# Edits to a nanobody against an MmcQ/YjbR family protein

The target was an MmcQ/YjbR family DNA-binding protein from Porphyromonadaceae.

Target sequence: MDLETLRSYSLSLPHATEEMPFGEDILVCKVAGKIFIVIWLGEGEPSISLKCDPDYAEELRDRYEGIQPGYHLNKRHWNSVYVDQLPDPLVTKLIRHSWNRVIAGLSRRRRMELQLEPLPE

Starting nanobody, numbered sequentially along the chain: QVQLQESGGGLVQAGGSLRLSCAASGRTDELGAMGWFRQAPGKEREFVAAIRLSDGSTKYVDSVKGRFTISRDNSKNTVYLEMNSLKPEDTAVYYCGATPFELGPSVSASFFEYWGQGTQVTVSS

All structures and outcomes below were computed, and none was measured in an assay.

Step 1. On a quick pass, Glu102→Leu in the binder's CDR3 was predicted to hurt binding. Leucine kept the glutamate's backbone hydrogen bond with target His72 and its packing against His72 and Leu73, but could not form the salt bridge with target Lys75. Binder Glu113 also lost its backbone hydrogen bond to target Lys34, and either loss may have contributed. The starting design remained the parent sequence.

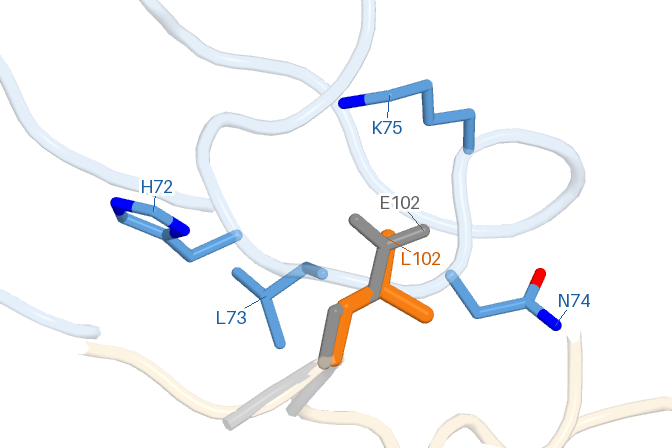
Glu102→Leu beside target His72, Leu73, Asn74 and Lys75, with the old side chain in gray, the new one in orange and target residues in blue. Dashes in these pictures mark polar contacts in a single prediction; the discussion ignores those that don't recur across predictions.

Step 2. Applied to the parent sequence, Glu113→Asp in CDR3 favored predicted binding. Aspartate, with the same charge and a shorter reach, still rested against target Lys34 and hydrogen-bonded to the backbone of Ile35, both strand residues. The backbone hydrogen bond to Lys34 was absent in this model, so the contacts did not explain the gain. The edit was carried forward.

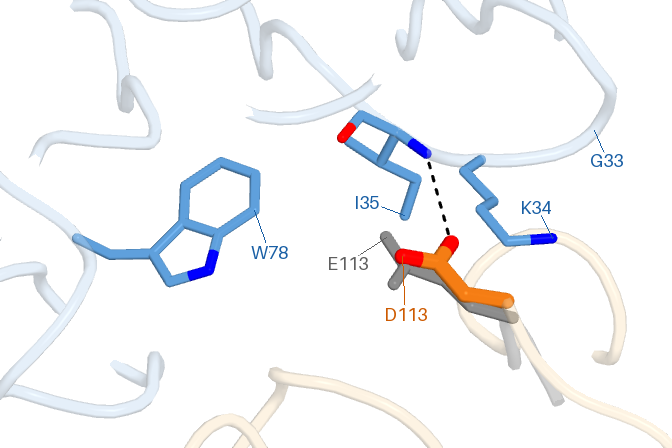
Glu113→Asp with target Gly33, Lys34, Ile35 and Trp78.

Step 3. Phe101→Ile in CDR3 destabilized the modelled complex. The phenylalanine ring had lain against a hydrophobic patch formed by target Ile35, Val38, Trp40 and Leu73, whereas isoleucine reached only Leu73. A greasy side chain was apparently not enough without the ring's length and breadth. Phe101 stayed.

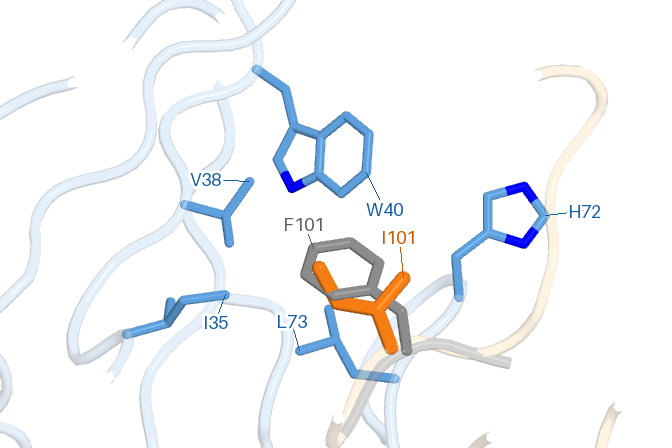
Phe101→Ile with target Ile35, Val38, Trp40, His72 and Leu73.

Step 4. With Asp29→Trp in CDR1, the complex was expected to form far less readily. Aspartate had made a salt bridge with target Arg76 and a hydrogen bond to His77, in the same loop as Lys75. Tryptophan lost both and kept only the backbone hydrogen bond to Asn74. This basic stretch of the target seemed better served by a small acid than by a bulky neutral ring, and the edit was dropped.

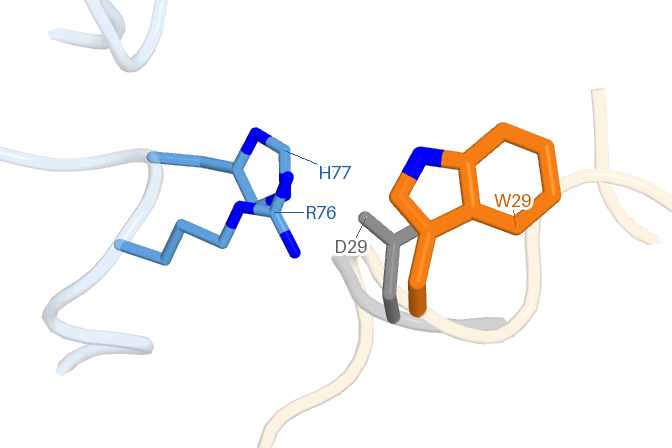
Asp29→Trp with target Arg76 and His77.

Step 5. A first look at Asp113→Thr in CDR3 showed a large drop in predicted binding. Threonine packed against target Lys34 and Ile35 and made a backbone hydrogen bond to Lys34, but lacked aspartate's hydrogen bond to the Ile35 backbone. Elsewhere, binder Gln1 lost a hydrogen bond to the backbone of target Ser107. Added packing probably could not make up for losing the bond to Ile35 and the negative charge beside a lysine. Asp113 was retained.

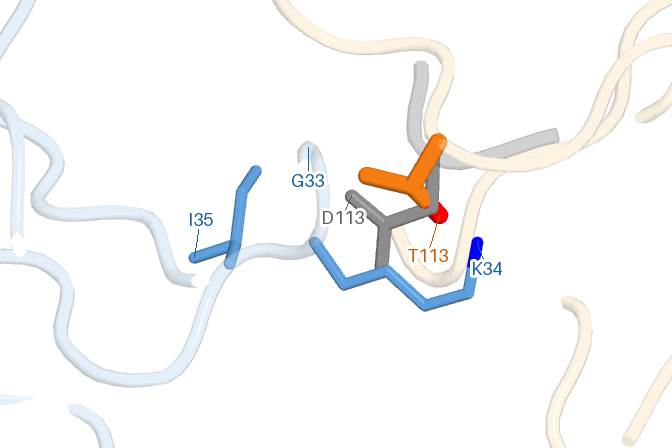
Asp113→Thr with target Gly33, Lys34 and Ile35.

Step 6. Applied to the parent sequence, which now carried Asp113, Glu102→Leu was about neutral for predicted binding. As in step 1, leucine preserved the contacts with target His72 and Leu73 and gave up the salt bridge with Lys75, but this time nothing was lost elsewhere. The salt bridge therefore looked dispensable in this background, and the earlier penalty could not safely be blamed on it alone. The parent sequence kept Glu102.

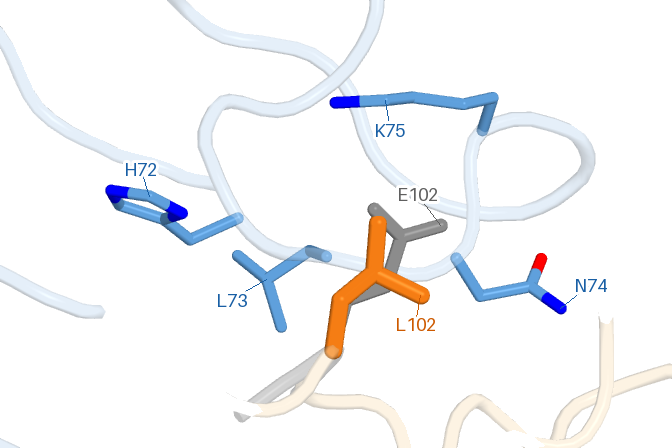
Glu102→Leu with target His72, Leu73, Asn74 and Lys75.

Step 7. Pro100→Val in CDR3 strongly destabilized the predicted complex. Proline had nestled against target Leu73 and Trp78 while its backbone hydrogen-bonded to that of Asn74. The valine variant could not be placed reliably on the target, so its contacts were unknown. Because valine is similar in size and also nonpolar, the result suggested that proline's ring mattered, perhaps by holding the loop in shape. Pro100 stayed.

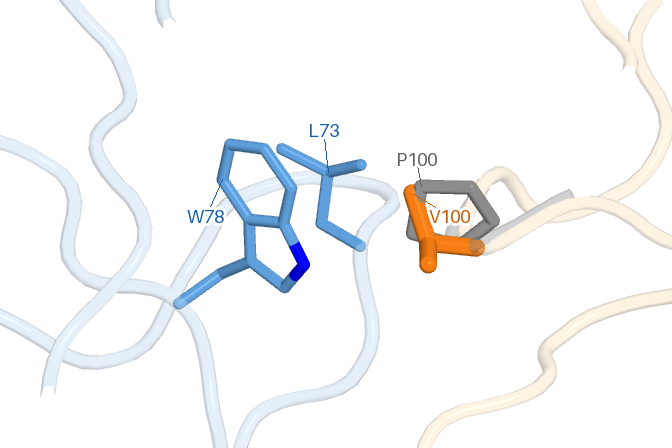
Pro100→Val with target Leu73 and Trp78.

Step 8. When the binder underwent Gly32→Gln in CDR1, its complex was predicted to form less readily. Glycine had only grazed target Asn74, while glutamine pressed against both Leu73 and Asn74. The surrounding contacts shifted. Binder Glu30 gained a backbone hydrogen bond to Asn74 as Leu31 lost its own, binder Glu102 gained a hydrogen bond to His72 but left Leu73, and binder Gln1 lost its bond to target Ser107. The added side chain may have crowded an already close fit, and it was not kept.

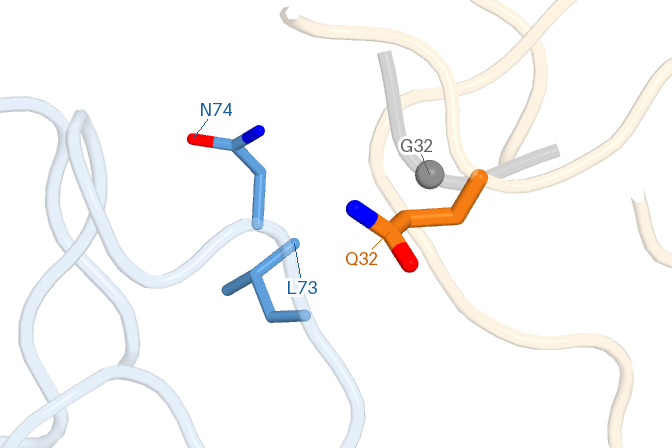
Gly32→Gln with target Leu73 and Asn74.

Step 9. On a quick pass, Leu31→Phe in CDR1 seemed to help predicted binding. Both residues made the same backbone hydrogen bond to target Asn74, and the ring added no contact with the target. It may have steadied the binder's own loop, but the interface contacts offered no explanation. Phe31 joined Asp113 in the parent sequence.

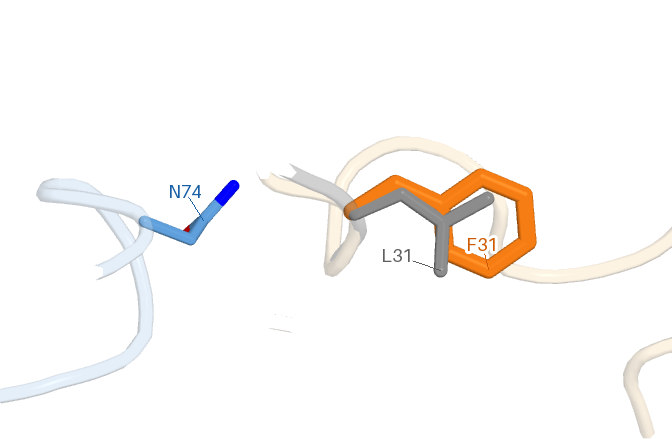
Leu31→Phe with target Asn74.

Step 10. In the parent sequence, Glu102→Lys in CDR3 strongly disfavored computed binding. Lysine kept the backbone hydrogen bond and packing with target His72, but lost Leu73 and brought a positive charge close to Lys75. Binder Phe31 also lost its backbone hydrogen bond to Asn74, although Phe111 gained contact with target Ile26. The glutamate had shown no salt bridge in this parent's model, and neutral leucine had cost less, so repulsion was a likelier cause than the mere absence of an acid. The edit was discarded.

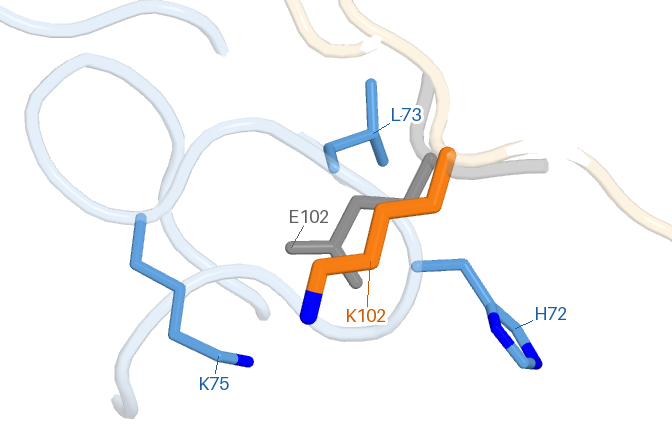
Glu102→Lys with target His72, Leu73 and Lys75.

Step 11. Ser110→Thr in CDR3 left the predicted stability of the complex essentially unchanged. Like serine, threonine hydrogen-bonded to target Glu19, touched Pro21 and made a backbone hydrogen bond to Lys30. It added packing against Glu19, and binder Asp113 gained packing against target Ile35, without evident benefit. Either small hydroxyl side chain appeared to serve, and Ser110 stayed.

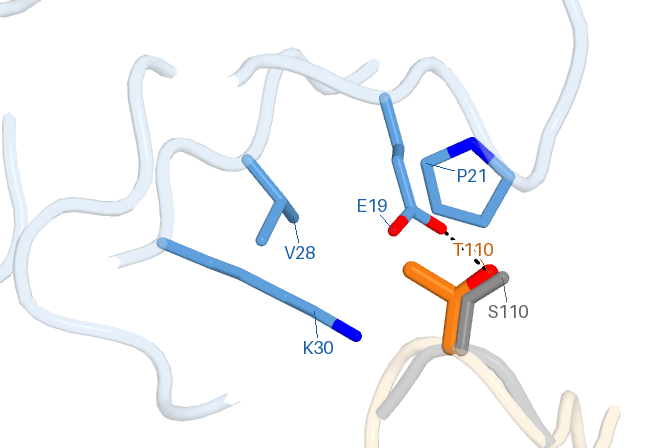
Ser110→Thr with target Glu19, Pro21, Val28 and Lys30.

Step 12. With Asp113→Glu, a return to the starting residue, the complex was expected to form less readily. In these models both acids packed against target Lys34, made a backbone hydrogen bond to it and bonded to the Ile35 backbone. The difference appeared elsewhere, as binder Phe101 lost contact with target Trp40. The longer acid may have seated CDR3 less well, in line with the preference seen in step 2. Asp113 was kept.

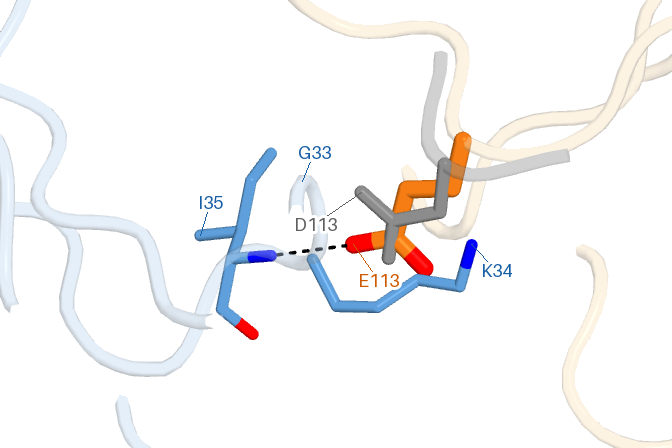
Asp113→Glu with target Gly33, Lys34 and Ile35.

Step 13. A first look at Phe111→Leu in CDR3 showed an improvement in predicted binding. Phenylalanine had touched target Pro21 and Phe22 in a loop and Val28 on a strand, while leucine kept only Pro21 and Phe22. The smaller hydrophobic side chain might have fitted this surface more easily, though the lost contact did not itself explain a gain. Leu111 entered the parent sequence.

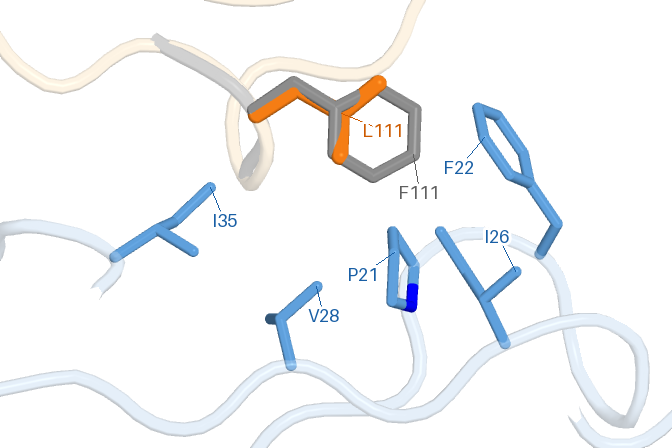
Phe111→Leu with target Pro21, Phe22, Ile26, Val28 and Ile35.

Step 14. Applied to the parent sequence, Pro100→Gln in CDR3 strongly disfavored predicted binding. Glutamine kept the backbone hydrogen bond with target Asn74 and the packing against Trp78, even adding a hydrogen bond to Trp78, but no longer touched Leu73. Binder Asp29 lost packing against His77, Phe31 its bond to Asn74 and Phe101 its contact with Trp40. New contacts from binder Glu30 to Asn74 and Ser108 to Pro21 did not compensate. Together with the valine result, these scattered changes suggested that proline organized the surrounding interface, and it was retained.

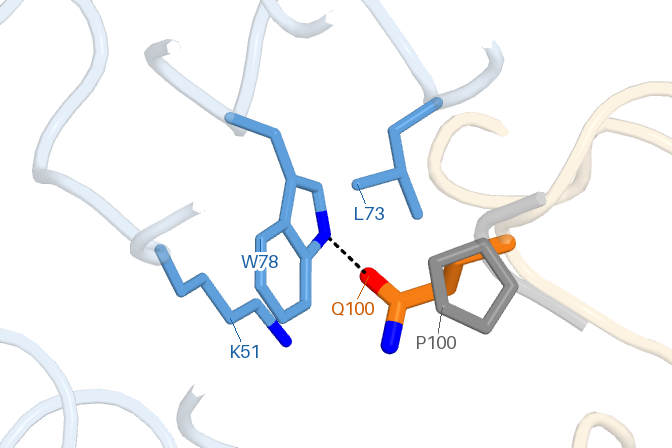
Pro100→Gln with target Lys51, Leu73 and Trp78.

Step 15. Asp113→Lys in CDR3 strongly destabilized the modelled complex. Aspartate had packed against target Lys34 and hydrogen-bonded to Lys34 and Ile35, whereas the lysine variant yielded no dependable binding arrangement to inspect. A long, positive side chain would plausibly be repelled by Lys34, consistent with both acids faring better than threonine here. The edit was dropped.

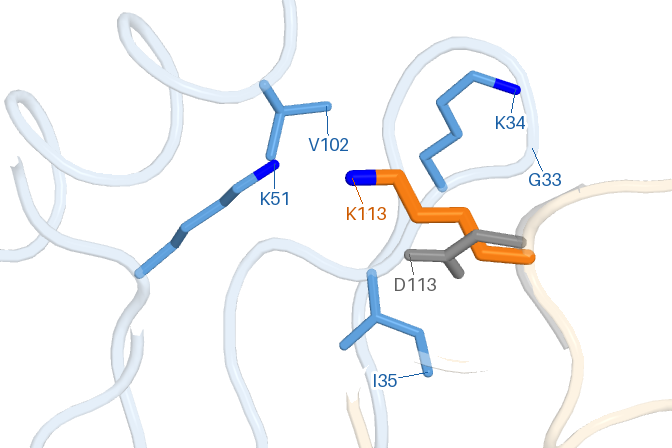
Asp113→Lys, with the variant laid onto the earlier design's pose, beside target Gly33, Lys34, Ile35, Lys51 and Val102.

The best design was the one from step 13, carrying Leu31→Phe, Phe111→Leu and Glu113→Asp. It was predicted to bind far better than the starting nanobody, and its interface was modelled with confidence.

Final sequence: QVQLQESGGGLVQAGGSLRLSCAASGRTDEFGAMGWFRQAPGKEREFVAAIRLSDGSTKYVDSVKGRFTISRDNSKNTVYLEMNSLKPEDTAVYYCGATPFELGPSVSASLFDYWGQGTQVTVSS

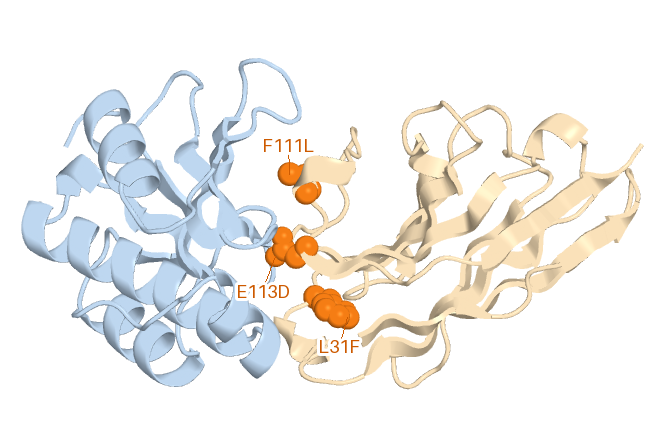
The whole final complex, with the target in pale blue, the binder in pale orange and side chains that differ from the start as orange spheres.

For this target, the predictions favored a CDR3 with rigid Pro100 against target Leu73 and Trp78, followed by aromatic Phe101 across Ile35, Val38, Trp40 and Leu73. They favored short acids beside basic residues, with binder Asp29 at target Arg76 and His77, and binder Asp113 at target Lys34 and the Ile35 backbone. Binder Glu30 paired with target Lys51, but was never varied. At binder position 102, glutamate was the safest choice and leucine was tolerated in one of the two backgrounds tried. Serine or threonine suited position 110 opposite target Glu19, leucine was preferred to phenylalanine at 111 against target Pro21 and Phe22, and phenylalanine was preferred to leucine at 31, for reasons the contacts left open.

The predictions disfavored lysine at binder positions 102 and 113, a bulky neutral residue at 29, threonine or the longer acid at 113, a smaller side chain at 101, either replacement for Pro100, and glutamine in place of Gly32 beside the target's Leu73–Asn74 loop. Extra contacts alone were a poor guide, and matching charge and shape appeared to matter more.